# Tuning a nanobody against an acyl carrier protein

A lone tyrosine supplies the only aromatic ring in a site of helices and loops on an acyl carrier protein from Myceligenerans. Near it lie hydrophobic side chains and both ends of the target chain.

Target sequence: MSSLDDTTERYIKNLICDILDVNPSDVSETSPLARHGADSLATIEIITRLEQTLGITIERQDVPRMADLAGVYDVVAEAGRRKD

Starting nanobody: QVQLQESGGGLEQPGGSLRLSCATSGVDSRILVVGWYRQAPGKQRELVATFNSNGGTGYADFVEGRFTISRDNAKNTVYLQMNGLRPEDTAVYYCHAFVLNRTTRYLALYWGQGTQVTVSS

A model of the two together, with the target as the first chain:
Amino acid sequence: MSSLDDTTERYIKNLICDILDVNPSDVSETSPLARHGADSLATIEIITRLEQTLGITIERQDVPRMADLAGVYDVVAEAGRRKD
Amino acid sequence: QVQLQESGGGLEQPGGSLRLSCATSGVDSRILVVGWYRQAPGKQRELVATFNSNGGTGYADFVEGRFTISRDNAKNTVYLQMNGLRPEDTAVYYCHAFVLNRTTRYLALYWGQGTQVTVSS
């Protein structure tokens, strides 16, 4: 379970869906983002926008964990806590 | 609980200047980023500028060097200096912050109520 509030999770979901050009209602927390069009370039853009807008650093070793929204939420929460 | 209060909006003529302020209050937390978004009628909210905890800044391309984001740590306030204002800068400007609560270890995104900027001749 992530340590993110609902507003943050919604923000992240909407950001990802905007990059992938898909309707947020079509993406569940556990559906693979690759099924929704997340290739290497989209993944780089997602990471770049999350780092910029949330002020976090996403480590290369955590990128494979970002295969679905649940994984993205966990990675973002961990990255935010590392800033303390 | 973190609260964000924007101020400094108003009516200006093209080429004019305004300084927006985003004051944070009630914070016993680590602020990871403070940023400014804007939303014109009928348009989606768009990022304008960010100021992260390490002093790094970012700007949207449409800013074209006209706006500068800065922080006064003594006042817990982030500023957006807006120069060379254009009619297309007319929007409600929102401050946002991504915040780590040090007690609960939860991360939360906060938004201000918005301040209106109107640019006309």

Every structure here is a model, and every binding outcome is computed from the modeled interface rather than measured. Each step makes substitutions in the working design, the best nanobody so far, and is compared with it. Numbering runs sequentially along each chain, with no antibody scheme.

## Step 1: F98L

The binder's Phe98, in CDR3, rests against target Thr8, Leu54, Ile56 and Val76. With F98L, the nanobody is predicted to bind far worse, and Phe98 stays. No reliable complex emerges, but leucine may be too small to fill this largely hydrophobic patch.

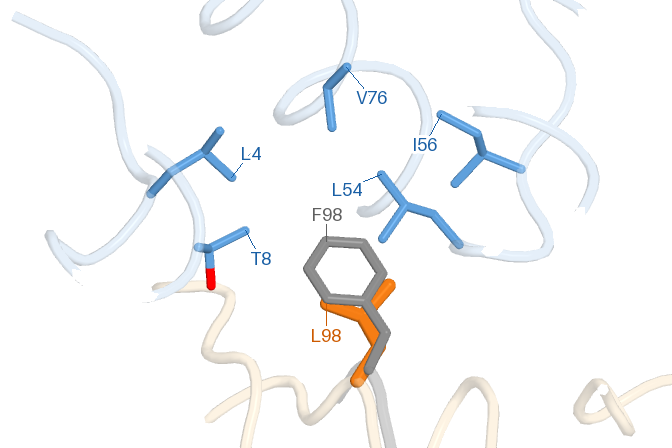
F98L near target Thr8, Leu54, Ile56 and Val76, with the old side chain gray, the new one orange and target residues blue. Each close-up shows one of several predicted models, with close polar atoms joined by dashes; the text counts only contacts that most of the models share.

## Step 2: F98W

F98W offers a larger ring to the same patch around target Leu54 and Ile56. Computed binding goes down sharply, so the substitution is dropped. The model cannot place this variant with confidence. The patch probably selects for size and shape as well as hydrophobicity.

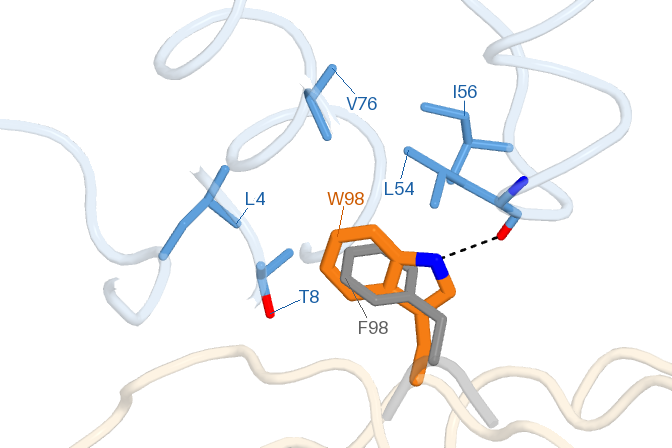
F98W beside target Thr8, Leu54, Ile56 and Val76.

## Step 3: L109I

L109I changes a CDR3 leucine that touches target Thr8 and Tyr11 and hydrogen-bonds to Thr8 through its backbone. The variant comes out behind in the prediction and is set aside. Isoleucine keeps those contacts and adds target Leu54, so the contacts do not explain the loss.

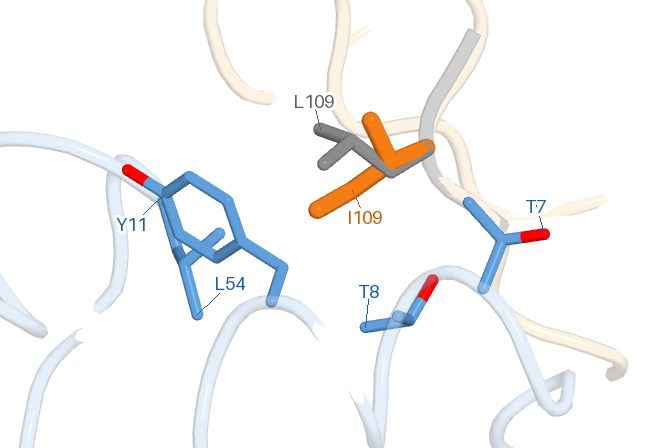
L109I with target Thr7, Thr8, Tyr11 and Leu54.

## Step 4: V33L

In CDR1, the binder's Val33 lies against target Leu54 and Gly55. V33L is predicted to strengthen binding, and it enters the working design. Leucine holds both contacts and also reaches target Thr53. Its extra length likely covers more of this helix end.

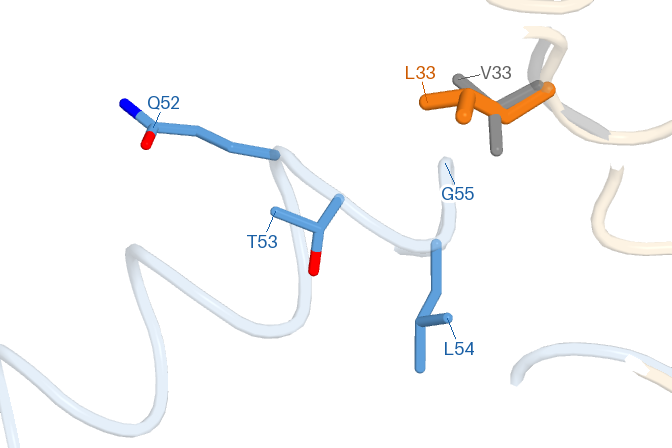
V33L near target Gln52, Thr53, Leu54 and Gly55.

## Step 5: L109S

L109S puts a small polar residue where the binder's Leu109 now meets target Thr7, Thr8 and Tyr11. It is expected to hurt badly, and leucine remains. No dependable pose is found. Serine could still make the backbone hydrogen bond, so the likelier cost is lost nonpolar contact beside the tyrosine.

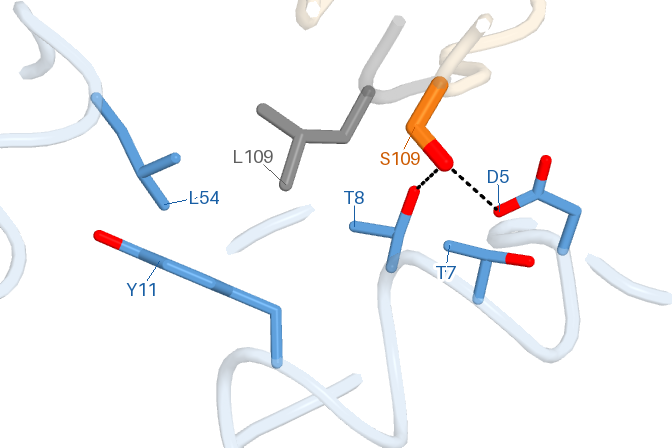
L109S near target Thr7, Thr8 and Tyr11.

## Step 6: L107D

The binder's Leu107, in CDR3, forms backbone-to-backbone hydrogen bonds with target Ser3 and Asp5, while its side chain nestles against Leu4, Ala77 and Gly80. L107D is predicted to weaken binding greatly and is discarded. The nanobody adopts another pose, with Asp107 in a salt bridge to target Arg10. The original nonpolar niche presumably cannot accommodate a charge.

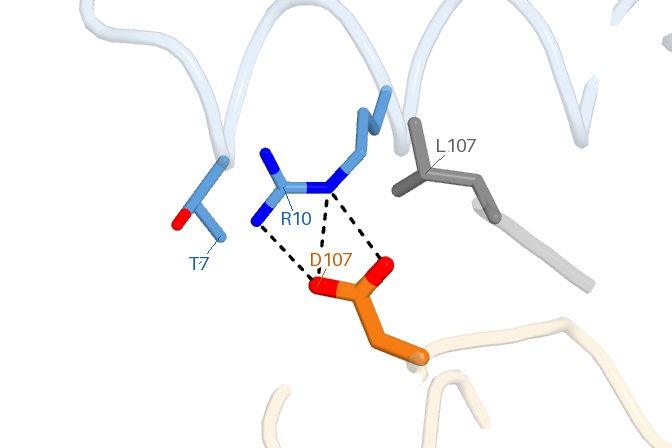
L107D with target Thr7 and Arg10, the old binder overlaid on the new pose.

## Step 7: S53Y, H96W and L100M

S53Y changes a CDR2 serine that grazes target Lys83. In CDR3, H96W replaces a histidine in light contact with target Thr53, and L100M a leucine lying against target Arg81 and Asp84. Together they come out far behind in the prediction, and none is kept. The complex is too uncertain to interpret, and no single substitution can be blamed.

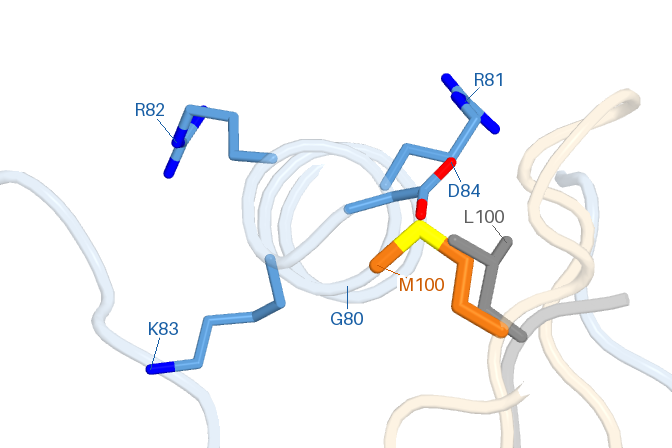
L100M near target Arg81, Lys83 and Asp84, the variant overlaid on the earlier design's pose.

## Step 8: L107I

L107I swaps the binder's leucine for its isomer against target Leu4, Ala77 and Gly80. Predicted binding falls steeply, so Leu107 stays. There is no trustworthy pose to inspect. Isoleucine branches closer to the backbone, which may suit this niche poorly.

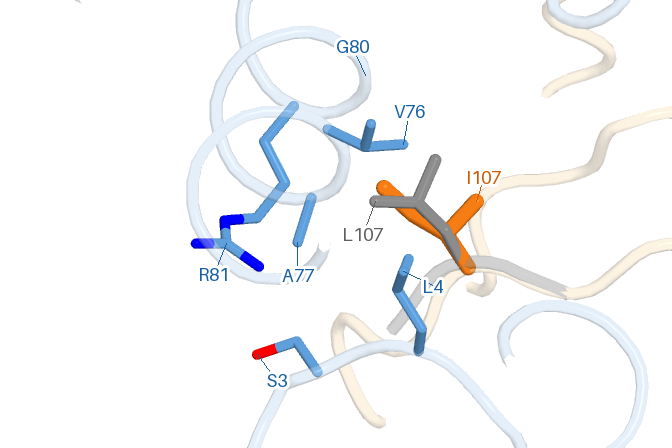
L107I near target Leu4, Ala77 and Gly80.

## Step 9: A108I

The binder's Ala108, in CDR3, touches target Asp5. A108I is predicted to bind much worse and is not retained. Isoleucine still touches Asp5, and binder Arg105 gains contact with target Arg81, so the contacts offer no clear cause. A bulky hydrophobic group may shield the carboxylate from water without giving it a partner.

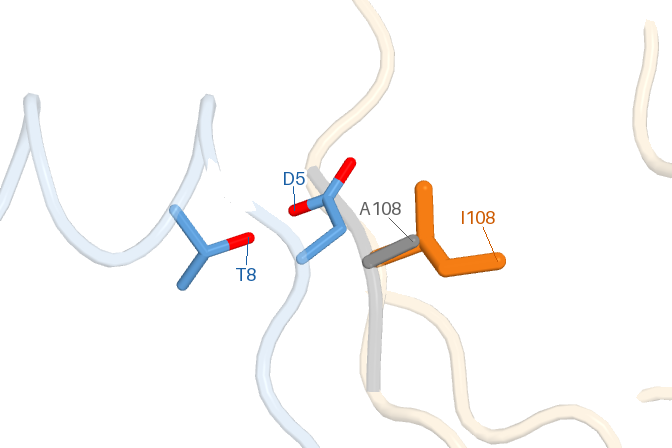
A108I beside target Asp5 and Thr8.

## Step 10: L107F

L107F brings a ring to the binder position facing target Leu4, Ala77 and Gly80. The substitution is expected to hurt considerably and is dropped.

Phe107 preserves leucine's contacts and adds target Arg81, with a few gains nearby. However, binder Tyr37, Phe98 and Leu100 lose packing against target Tyr11, Ile56 and Arg81, respectively. The ring may fit only by nudging the rest of the interface out of place.

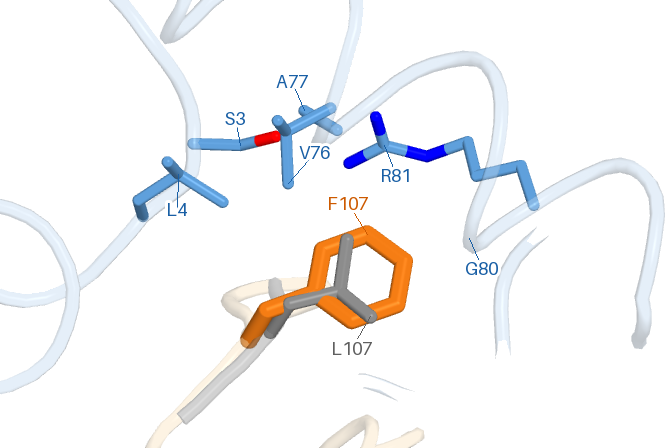
L107F among target Leu4, Ala77, Gly80 and Arg81.

## Step 11: L33N, L100F and L107Y

L33N replaces the binder's leucine on target Thr53, Leu54 and Gly55. L100F changes the one on Arg81 and Asp84, and L107Y the one on Leu4, Ala77 and Gly80. Computed binding goes down heavily, leaving the working design unchanged.

Asn33 hydrogen-bonds to the target backbone at Gln52 and Thr53, while Phe100 only brushes Asp84. Tyr107 loses Ala77 but hydrogen-bonds to Asp84 and the backbone of Gly80 and Arg81. Binder Tyr37 loses packing against target Tyr11, as does Phe98 against Thr8 and Ile56. The new polar bonds apparently cannot repay the lost packing, though the substitutions cannot be judged separately.

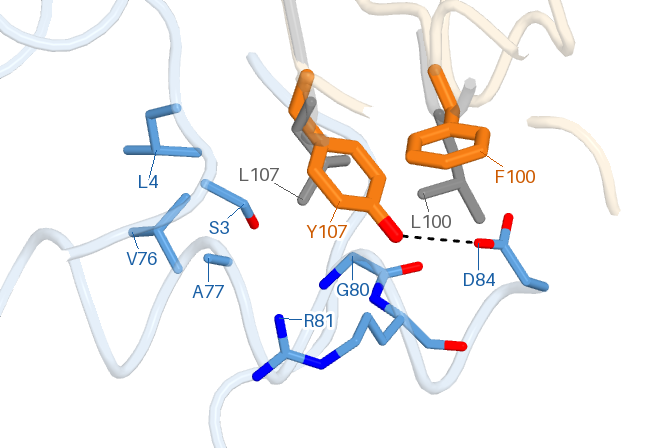
L107Y and L100F near target Leu4, Gly80, Arg81 and Asp84.

## Step 12: L107A

L107A trims the binder side chain against target Leu4, Ala77 and Gly80 to a methyl group. The prediction puts it far behind, and leucine is retained. The model settles on no convincing complex. Alanine probably leaves empty the space that leucine fills.

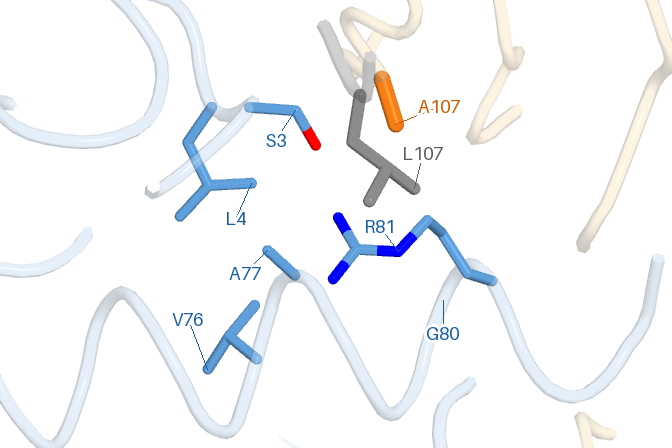
L107A near target Leu4, Ala77 and Gly80.

## Step 13: N54D, G58F and Y106R

In CDR2, N54D changes an asparagine that skims target Lys83, and G58F a glycine with no consistent target contact. In CDR3, Y106R replaces a tyrosine resting on target Ser3. The combination is predicted to bind better, and all three join the working design.

Asp54 forms a salt bridge with target Lys83, Phe58 leans on Gln52, and Arg106 hydrogen-bonds to the backbone of Ser2. Binder Thr50 also gains a hydrogen bond to the backbone of target Gln52. Extending the interface at its edges plausibly helps, but each substitution's share is unknown.

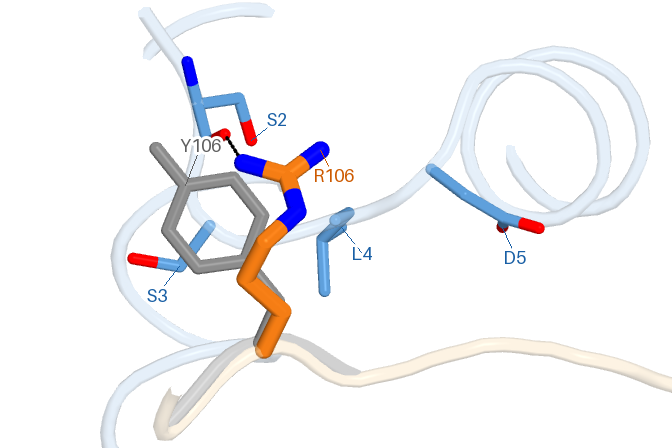
Y106R beside target Ser2, Ser3, Leu4 and Asp5.

## Step 14: F98W

F98W is now made in the updated working design, where the binder's Phe98 contacts target Thr8, Leu54 and Ile56. Again it is predicted to weaken binding severely, and Phe98 stays.

Trp98 hydrogen-bonds to target Thr8 and reaches Val76 and Gly80, and new hydrogen bonds appear elsewhere. Yet binder Leu33, Leu47 and Leu100 lose contact with target Gly55, Thr53 and Arg81, respectively. The larger ring may wedge its neighbors away.

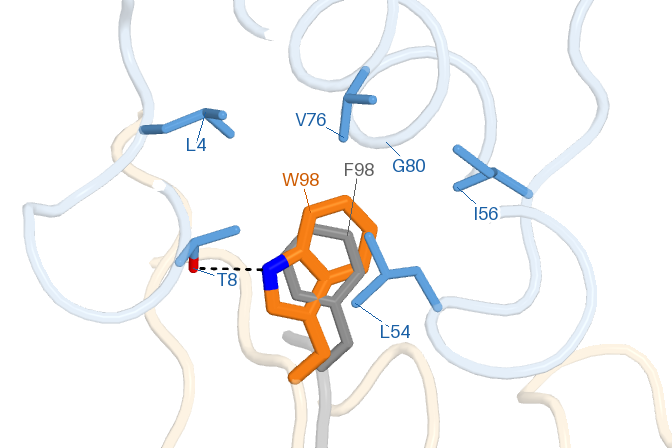
F98W among target Thr8, Leu54, Ile56, Val76 and Gly80.

## Step 15: R102V

R102V removes a CDR3 arginine that forms a salt bridge with the target's last residue, Asp84. Computed binding is about the same, so the working design keeps arginine. Valine makes only glancing contact with Asp84. Binder Asp54 loses its bridge to target Lys83, while binder Arg105 gains contact with target Arg81. These salt bridges may contribute little, as is common for exposed charges at a chain end.

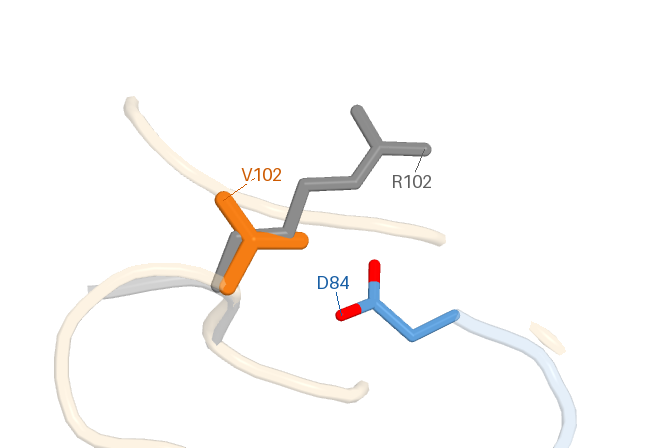
R102V beside target Asp84.

## Step 16: A108N

A108N places an amide where the binder's alanine touches target Asp5. It is expected to help and is carried forward.

Asn108 keeps the contact and adds a hydrogen bond to Asp5. Binder Arg106 now bonds to the backbone of target Leu4, while binder Leu109 gains a backbone hydrogen bond to Asp5 and contact with Thr7. Unlike isoleucine, asparagine offers the aspartate a polar partner, which may settle this stretch of CDR3.

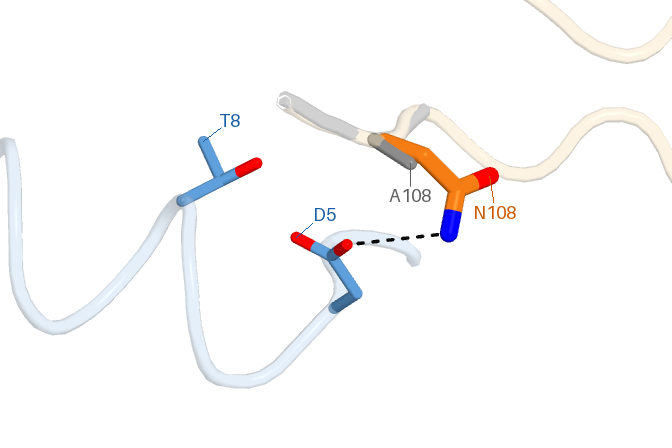
A108N beside target Asp5 and Thr8.

## Step 17: L107D

L107D is made with Arg106 and Asn108 now flanking the binder's Leu107, which still contacts target Leu4, Ala77 and Gly80. The variant is predicted to bind far worse and is discarded. No credible pose results. The new neighbors apparently do not make a charge any more welcome here.

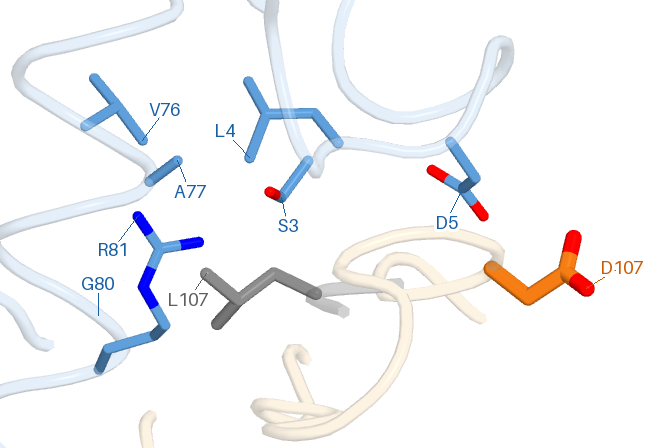
L107D near target Leu4, Ala77 and Gly80, the variant overlaid on the earlier design's pose.

## Step 18: R102F

R102F replaces the binder arginine that lies against target Asp84 and forms a salt bridge with it. Computed binding goes down, and Arg102 remains. Phenylalanine keeps the contact without the bridge. Valine gave up that bridge at no evident cost, so the trouble may be a large nonpolar ring beside a charged chain end.

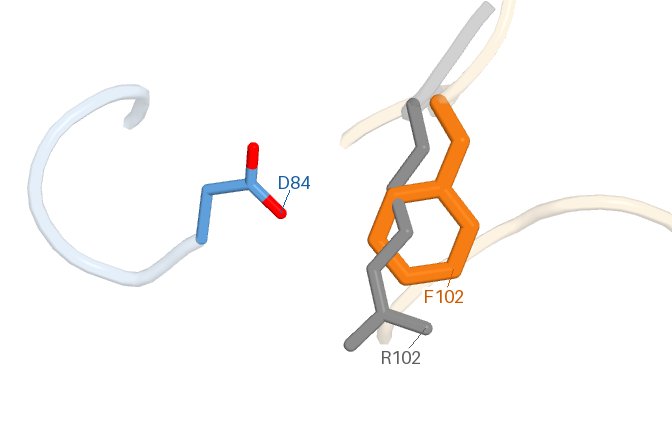
R102F beside target Asp84.

## The resulting design

The best design is the one from step 16, carrying V33L, N54D, G58F, Y106R and A108N. It is predicted to bind far better than the starting nanobody, with a confidently modeled interface.

Final nanobody: QVQLQESGGGLEQPGGSLRLSCATSGVDSRILLVGWYRQAPGKQRELVATFNSDGGTFYADFVEGRFTISRDNAKNTVYLQMNGLRPEDTAVYYCHAFVLNRTTRRLNLYWGQGTQVTVSS

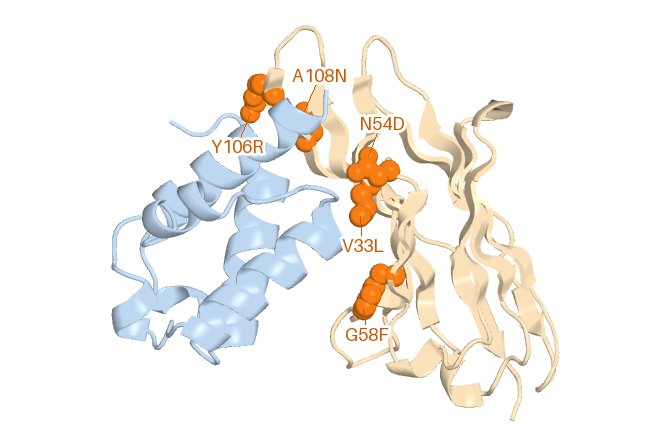
The final complex, with the target pale blue, the binder pale orange and side chains that differ from the start as orange spheres.

## What this target wants

The predictions favor a closely fitted hydrophobic core from CDR3. The binder's Phe98 covers target Thr8, Leu54, Ile56 and Val76. Its Leu107 fills the niche at target Leu4, Ala77 and Gly80 while pairing with the backbone of Ser3 and Asp5, and its Leu109 lies against Thr8 and Tyr11. Every replacement tried at these positions lowers computed binding, even leucine's isomer.

Around that core, the predictions favor leucine at binder position 33, reaching target Thr53, and a hydrogen-bonding asparagine at 108, facing target Asp5. Binder Asp54, Phe58 and Arg106 are supported only as a group, and the Asp54 salt bridge is absent from the final model. Position 102 accepts arginine or valine about equally.

The models argue against a negative charge at binder position 107, smaller or larger side chains in the core, isoleucine at 108 and phenylalanine at 102. Extra local contacts are no guarantee, since larger rings in the core gain them while packing elsewhere is lost and predicted binding falls.